# Side-chain substitutions in a nanobody designed against FlgN

The target was the flagellar biosynthesis protein FlgN from Craterilacuibacter.

Target sequence: MMNAAVLKQLMAGIQADRSAYAELEHLLEAQLGAIVHCDASRLASLAESILQLSATLDGSRCERERLLLEALGVSRLTSIEQVFMRLPADIATRCRAHWEALCSKVQHCQSLNTRNGRLMSEQHGLLTRVMFGDEDVYVSA

Starting nanobody, numbered sequentially rather than by an antibody scheme: QVQLQESGGGLVQPGGSLRLSCAASGSTESILRQGWYRQPPGKQREWVATIIKDGVTTYADSVKGRFAISRDNAKNTVYLQMNDLKPEDTAVYYCNALLSGRSSWGQGTQVTVSS

Structure prediction before any mutation:
């Protein structure tokens, strides 16, 4: 059975990351606003904050994995179920719920980032065409 | 290195208001964003509000419309104006500064909303 202190540390980390991903989610929505308004200063500042918050979260993910490998005495974590299998059923159910909520937030942030990346690419292409090339008959009126 | 000092916590009745302050010292030019997190009794720390270098603000859904984050650059101080306080807002409030590759945290200030 996993040590109670280690489980507490693991769950604290998962919940802290859920909260930090909530912040990241909102920064990514603010980034959409800056894209739509072509606000270069806001885009630069948001990109810096998003990058650094993402780096902090990646570090947190790595530390969580290291903790789990040491606690389980394994060299490789093939599934998070290796952790839940070591817990009483009611505790495992609650822990799994927190884990799944974290995974959902991560996936949502990935989706928002992909959307924003596409919009920035499309906007750049449109602006380049208007300013430097391809004069559309409808635009030149 | 950045040091953060919170102040302004206290006891308040439901529906009341408080203003928290977070004074930053040290290498404050390197701060990319500042924010507030809170830790309710028996729960984990949760994000409340963020202000980034260019002044963009964003809020957790649970506080949107009631809380306002602002920054006084001359004083290197970030504020959290908390209005229409509710018992569920009871927590230790921490300010946080994000720098390149790391965070700096204050010691926290207690806010208690008694009903």
């Amino acid at each position: 059975m996993m040590n109670a202190a280690v489980l507490k540390q693991l769950m604290a980390g998962i919940q802290a990351d859920r909260s930090a991903y909530a912040e990241l989610e909102h920064l990514l929505e603010a980034q959409l606003g800056a894209i739509v308004h072509c606000d270069a200063s806001r885009l630069a500042s948001l990109a810096e904050s998003i990058l650094q918050l993402s780096a902090t979260l990646d570090g947190s993910r790595c530390e969580r994995e290291r903790l789990l490998l040491e606690a389980l005495g394994v060299s490789r974590l093939t599934s998070i179920e290796q952790v839940f299998m070591r817990l009483p059923a009611d505790i495992a159910t609650r822990c799994r719920a927190h884990w799944e909520a974290l995974c959902s937030k991560v996936q949502h942030c990935q989706s928002l980032n992909t959307r924003n990346g596409r919009l920035m690419s499309e906007q750049h292409g449109l602006l380049t065409r208007v300013m430097f090339g391809d004069e559309d008959v409808y635009v030149s009126a | 290195q950045v040091q953060l000092q919170e102040s302004g916590g206290g006891l308040v009745q439901p529906g009341g208001s408080l203003r928290l302050s977070c004074a930053a010292s040290g290498s404050t030019e390197s701060i990319l964003r500042q924010g507030w997190y809170r830790q309710p009794p028996g729960k984990q720390r949760e994000w409340v509000a963020t202000i980034i270098k260019d002044g963009v603000t964003t809020y957790a859904d649970s506080v949107k419309g009631r809380f306002a984050i602002s920054r006084d650059n001359a004083k290197n101080t970030v504020y959290l104006q908390m209005n229409d306080l509710k018992p569920e807002d009871t927590a230790v409030y921490y300010c946080n500064a994000l720098l390149s590759g790391r965070s700096s945290w204050g010691q926290g200030t207690q806010v208690t909303v008694s009903s």

All structures and binding outcomes described here were predicted by computer, and none was measured.

## The CDR2 loop

Design 1 combined p.Lys53Gln and p.Tyr59Ala in CDR2 and was a poorer predicted binder than the starting nanobody, which served as the reference. Lys53 had only grazed target Ser45, and glutamine made no stable contact. The backbone hydrogen bond from Tyr59 to target His26 dwindled to a faint touch with alanine. The ring may have helped position that backbone, although the two effects were not separated.

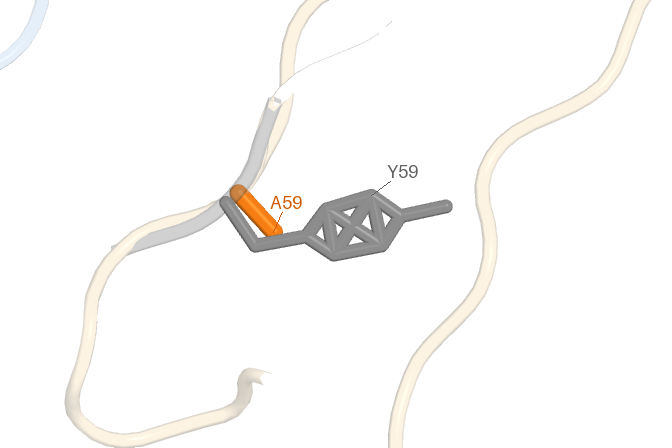
The p.Tyr59Ala site, with the old side chain gray and the new one orange; target residues, blue in these close-ups, are too distant to appear. Dashes in these pictures mark polar contacts in a single prediction; the text counts only contacts that most of the models share.

Pairing p.Asp54Asn with p.Val56Phe gave design 2, a much poorer predicted binder. In the reference, Asp54 lay against target Arg42 and Ser45, and Val56 against Arg42. The variant could not be placed reliably on the target, so either the lost charge or the added bulk might have been responsible.

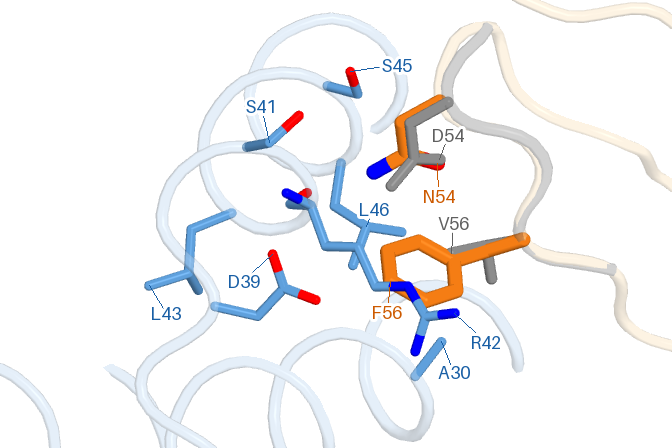
The p.Asp54Asn and p.Val56Phe side chains overlaid on the reference pose, near target Ala30, Arg42, Ser45 and Leu46.

Design 3 carried p.Asp54Ser alone and was also a far poorer predicted binder, with no dependable pose. Serine is shorter than aspartate and neutral, which suggested that the carboxylate beside the positively charged target Arg42 mattered.

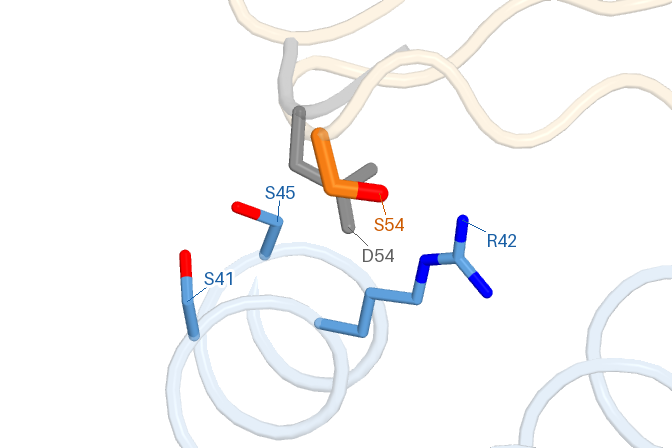
An overlay of p.Asp54Ser on the reference pose, with target Ser41, Arg42 and Ser45.

## The loops facing target Glu23 and Gln52

The CDR1 substitution p.Arg33Phe made design 4 a much poorer predicted binder. Arg33 had formed a salt bridge with target Glu23, which also accepted hydrogen bonds from the nanobody's Tyr37 and Thr50. No convincing complex emerged, plausibly because phenylalanine could not compensate the charge of this enclosed glutamate.

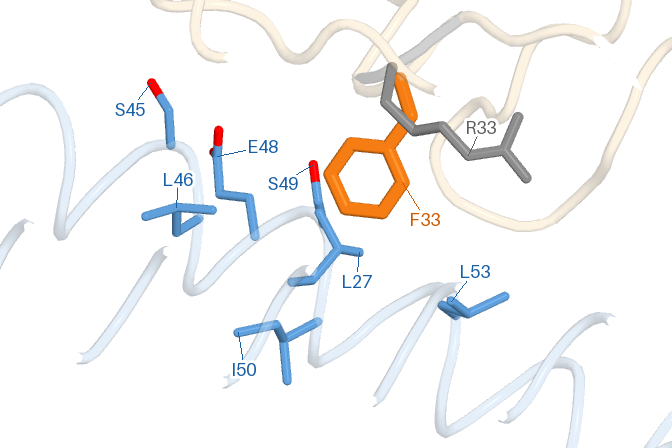
The p.Arg33Phe ring superimposed on the reference pose, among target Leu27, Leu46, Ser49 and Leu53.

In design 5, p.Leu99Ser and p.Ser100Gln in CDR3 produced a far poorer predicted binder whose placement was uncertain. Both original residues had only brushed target Gln52, so their contacts did not explain a loss of this size.

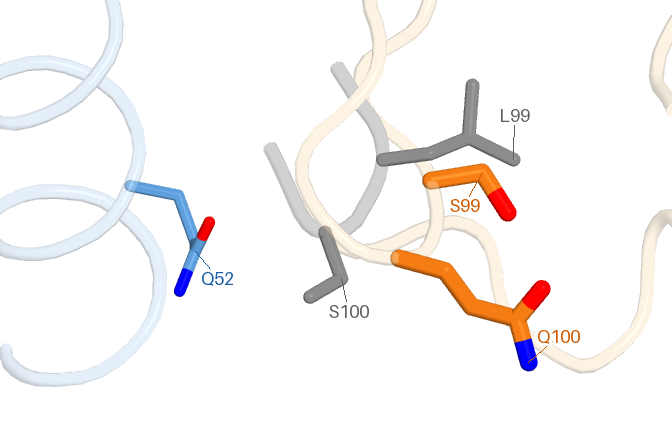
The p.Leu99Ser and p.Ser100Gln side chains overlaid on the reference pose, beside target Gln52.

Design 6, with p.Asp54Ser and p.Tyr59Phe, was a much poorer predicted binder and had no reliable pose. Asp54 had contacted target Arg42 and Ser45, and the Tyr59 backbone had bonded to target His26. Since p.Asp54Ser was already damaging alone, the effect of removing the tyrosine hydroxyl could not be judged.

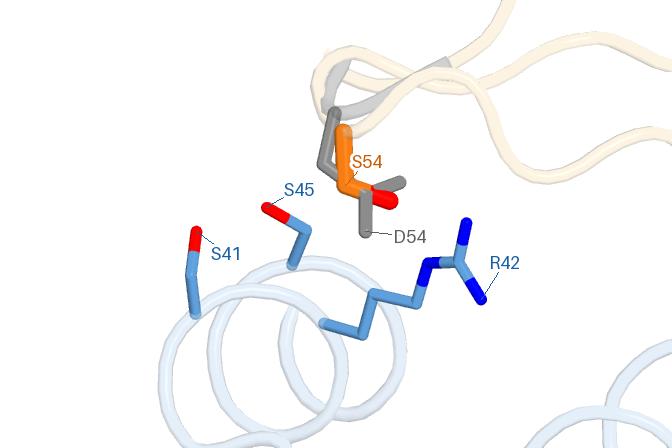
Target Ser41, Arg42 and Ser45 around p.Asp54Ser, superimposed on the reference pose.

With p.Leu99Trp, design 7 was a far poorer predicted binder. Tryptophan did not maintain even the leucine's light touch on target Gln52, and the nanobody's Leu32 lost its backbone hydrogen bond to target Ser49. Position 99 may therefore have acted indirectly, by supporting the arrangement of the loops.

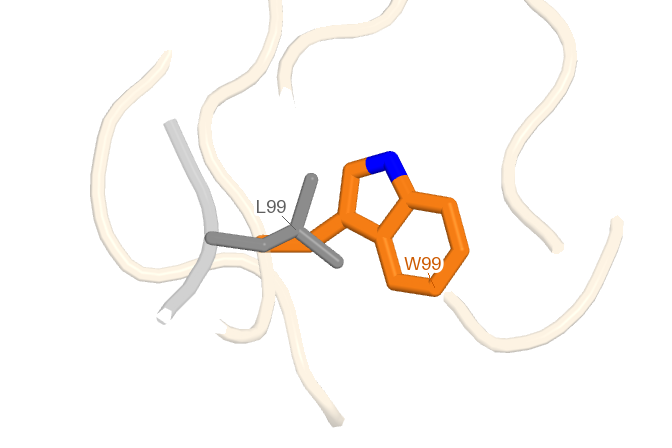
The p.Leu99Trp site, with no target residue near enough to be drawn.

Design 8 introduced p.Leu32Phe in CDR1 and proved a much poorer predicted binder. Like leucine, phenylalanine rested against target Glu48 and Gln52, but the backbone hydrogen bond to target Ser49 disappeared. The larger ring perhaps held the main chain away from the helix. A new hydrogen bond from the nanobody's Asp54 to target Ser41 did not make up the difference.

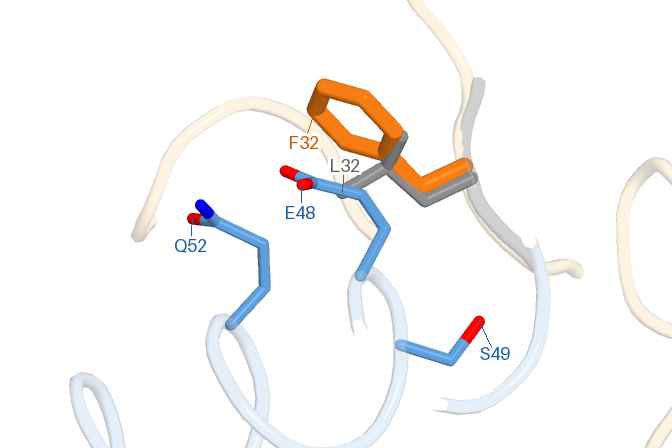
The p.Leu32Phe substitution beside target Glu48, Ser49 and Gln52.

## The charged positions of CDR1 and CDR2

Together, p.Asp54Asn and p.Leu99Ile made design 9 a far poorer predicted binder. Asn54 stayed against target Ser45 and hydrogen-bonded to the backbone of Ser41, but no longer packed against Arg42. Ile99 had no lasting contact, and the framework residue Gln44 lost its contact with target Ala12.

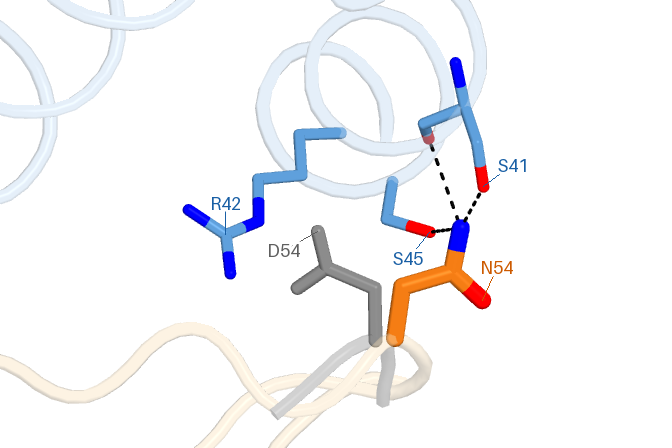
The p.Asp54Asn substitution with target Ser41, Arg42 and Ser45.

Design 10 isolated p.Asp54Asn and was again a much poorer predicted binder, this time without a trustworthy pose. Asparagine nearly matches aspartate in size and shape, so the result pointed to negative charge as the property needed beside target Arg42.

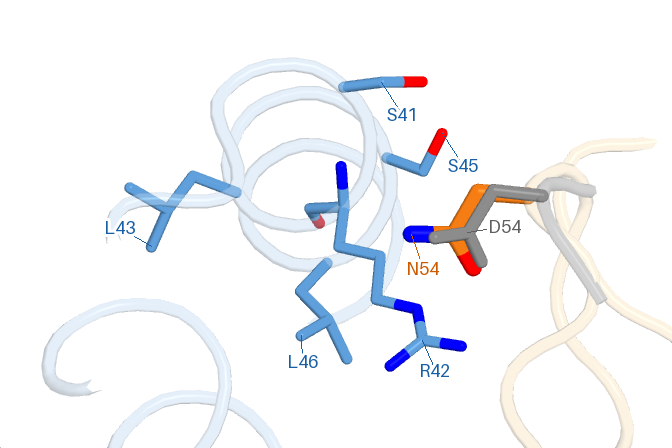
An overlay of p.Asp54Asn on the reference pose, near target Ser41, Arg42, Ser45 and Leu46.

The substitutions p.Arg33Glu and p.Gly101Gln yielded a far poorer predicted binder in design 11, for which no orientation was convincing. The first put a like charge where the salt bridge to target Glu23 had been. The second added a side chain to a CDR3 glycine whose backbone had bonded to target Gln52. Repulsion was a likely cause, but was not tested separately.

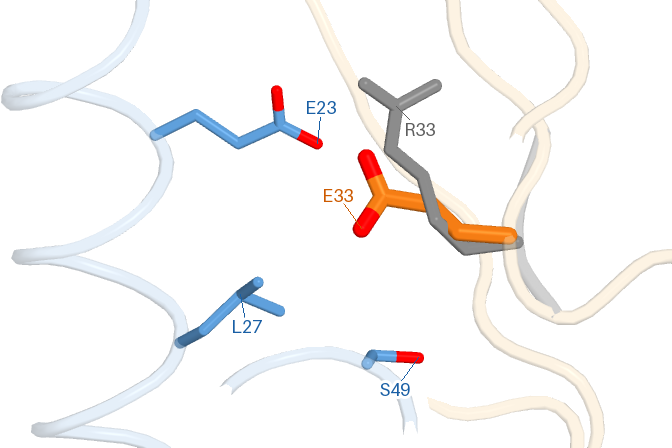
The p.Arg33Glu side chain superimposed on the reference pose, with target Glu23, Leu27 and Ser49.

Design 12, bearing p.Arg33Tyr, was a much poorer predicted binder and likewise lacked a dependable pose. Tyrosine can donate a hydrogen bond, yet it fared like phenylalanine. A neutral donor on a rigid ring apparently could not replace the arginine's salt bridge to target Glu23.

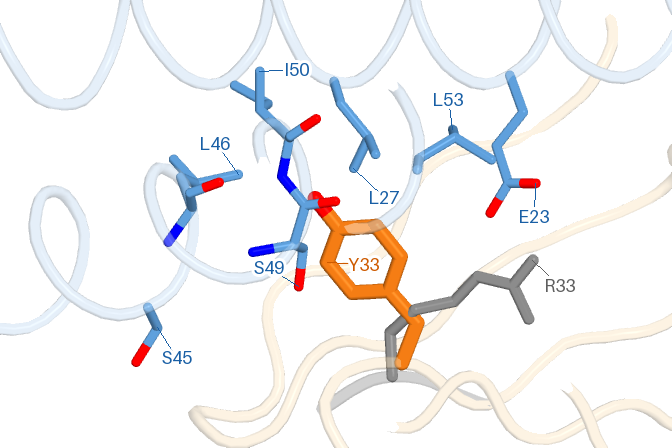
The p.Arg33Tyr ring overlaid on the reference pose, near target Glu23, Leu27, Ser49 and Leu53.

Combining p.Arg33Leu with p.Ser100Asn left design 13 a far poorer predicted binder, with its position unresolved. Ser100 had scarcely reached target Gln52, whereas Arg33 had paired with target Glu23. The earlier single substitutions made the missing salt bridge the likelier explanation.

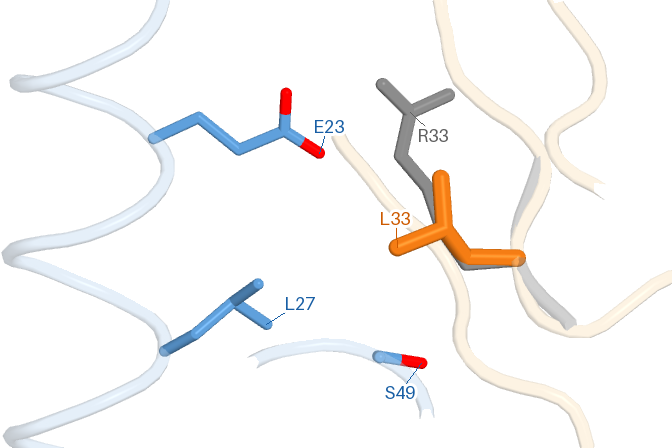
Target Glu23, Leu27 and Ser49 around p.Arg33Leu, superimposed on the reference pose.

## CDR3 and the flanks of the interface

Design 14 carried p.Ser103Arg in CDR3 and was a better predicted binder. Serine had made no stable contact, while the longer arginine lightly touched target Ala20, Leu53 and Thr56. Elsewhere, the nanobody's Tyr37 and Leu98 gained packing against target Ser19 and Ser49, respectively, and its Ser100 hydrogen-bonded to target Gln52, although Gln44 lost contact with target Ala12. The benefit may have come from closer seating of the wider interface. This design became the reference.

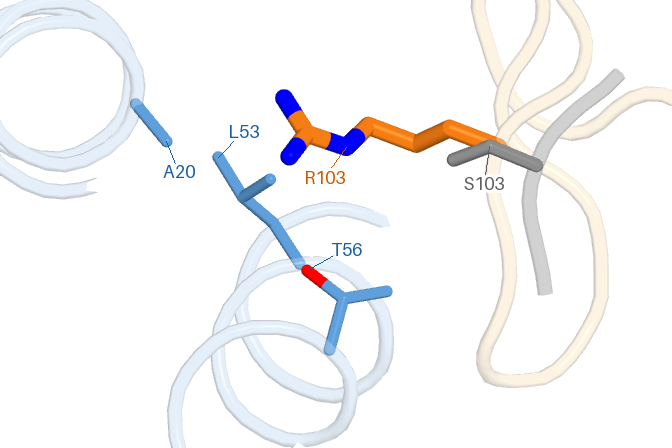
The p.Ser103Arg substitution with target Ala20, Leu53 and Thr56.

Adding p.Leu32Val and p.Val56Tyr gave design 15, a better predicted binder than design 14. Val32 kept the packing against target Glu48 and Gln52 and made the backbone hydrogen bond to Ser49, which Leu32 lacked in design 14. Tyr56 retained contact with target Arg42 and extended to Ala30.

Nearby, the nanobody's Arg33 gained packing against target Ser49, Lys53 formed a salt bridge with target Glu48, and the Asp54 backbone bonded to target Ser45, while Ser100 lost a hydrogen bond to target Gln52. A compact valine may have let CDR1 approach while the ring covered more surface, but neither could be credited alone. Both substitutions were carried forward with Arg103 as the new reference.

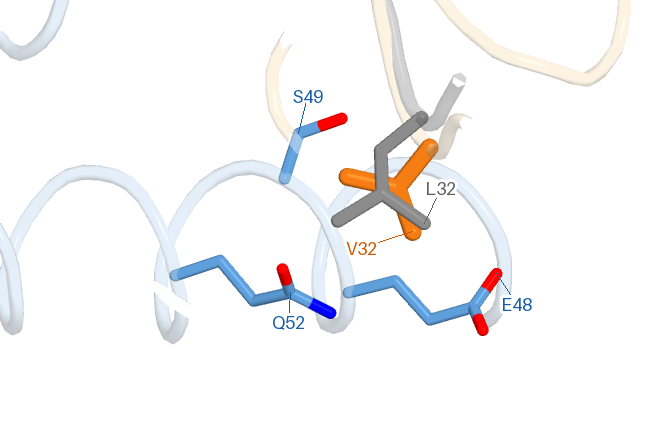
The p.Leu32Val substitution against target Glu48, Ser49 and Gln52.

Design 16, with p.Arg33Leu and p.Asp54Gly, was a much poorer predicted binder. In the reference, Arg33 and Asp54 formed salt bridges with target Glu23 and Arg42, respectively. Without them the nanobody adopted a different pose, with Leu33 against target Gln52, Leu53 and Thr56, and Gly54 just grazing target Ala16. The two charges had probably helped fix its orientation.

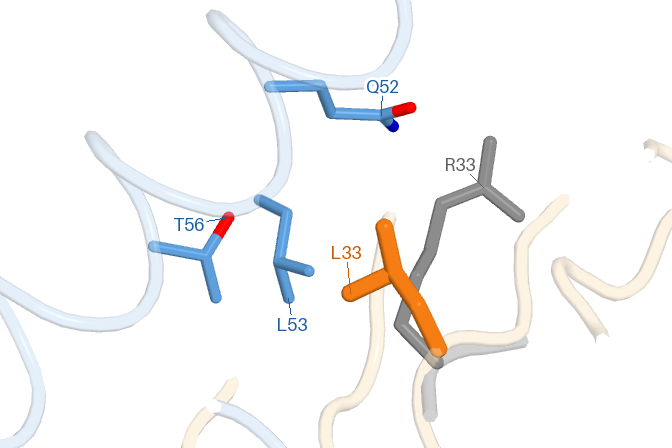
The p.Arg33Leu site near target Gln52, Leu53 and Thr56, with the reference nanobody overlaid on the variant's pose.

A far poorer predicted binder resulted from p.Tyr56Trp and p.Leu98Arg in design 17. Trp56 added target Leu46 to the tyrosine's contacts, whereas Arg98 kept target Gln52 but lost the leucine's packing against Leu53. The pose shifted, separating the nanobody's Val32 and Ser100 backbone from target Gln52, and Arg33 from its packing on target Ser49. Either enlarged side chain could have displaced the loops.

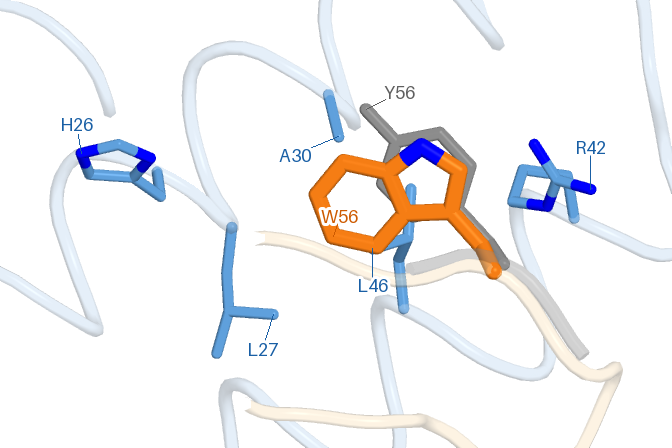
The p.Tyr56Trp substitution among target His26, Leu27, Ala30, Arg42 and Leu46.

In design 18, p.Leu98Asp and p.Ser100Ala gave a comparable predicted binder, and the reference was retained. Asp98 only skimmed target Gln52 and Leu53, where leucine had packed, and Ala100 lacked the serine's backbone hydrogen bond to Gln52. The nanobody's Arg33 gained contact with target Leu53, perhaps offsetting these losses. Hydrophobic packing at position 98 thus appeared dispensable in this combination.

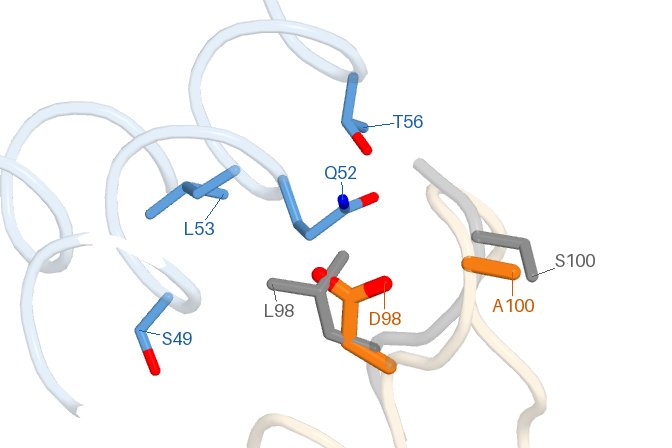
The p.Leu98Asp and p.Ser100Ala substitutions near target Ser49, Gln52, Leu53 and Thr56.

## The interface as a whole

Design 15, carrying p.Leu32Val, p.Val56Tyr and p.Ser103Arg, was the best overall. It was a better predicted binder than the starting nanobody, and its interface was modelled with confidence.

Final sequence: QVQLQESGGGLVQPGGSLRLSCAASGSTESIVRQGWYRQPPGKQREWVATIIKDGYTTYADSVKGRFAISRDNAKNTVYLQMNDLKPEDTAVYYCNALLSGRRSWGQGTQVTVSS

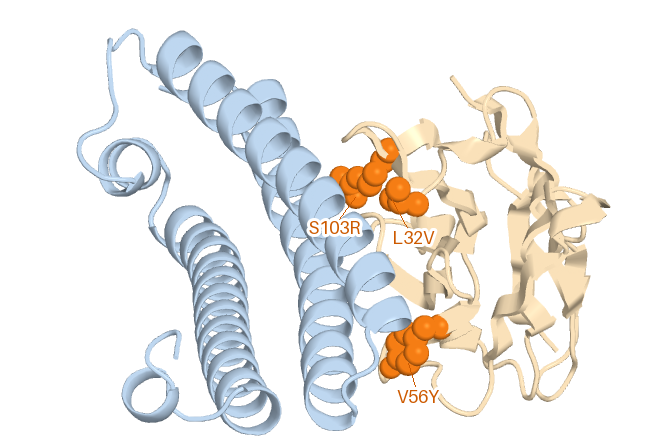
The whole complex, with the target pale blue, the nanobody pale orange, and the p.Leu32Val, p.Val56Tyr and p.Ser103Arg side chains as orange spheres.

The predictions most clearly favored two complementary charges on the nanobody: Arg33 facing target Glu23, and Asp54 facing target Arg42. Every design that replaced either was a much poorer predicted binder. Around them, Tyr37 and Thr50 hydrogen-bonded to target Glu23, Trp47 lay against target Ala22, Glu23 and His26, and Ile52 against target Ser45 and Leu46, although these four nanobody positions were never varied.

On the flanks, the predictions favored a compact aliphatic residue at nanobody position 32, with its backbone bonded to target Ser49, together with tyrosine at 56 spanning target Ala30 and Arg42. They also favored arginine at 103, and retaining Leu99 and, less certainly, Lys53, Tyr59 and Gly101. They argued against neutralizing either key charge, placing phenylalanine at 32 or tryptophan at 99, or combining tryptophan at 56 with arginine at 98.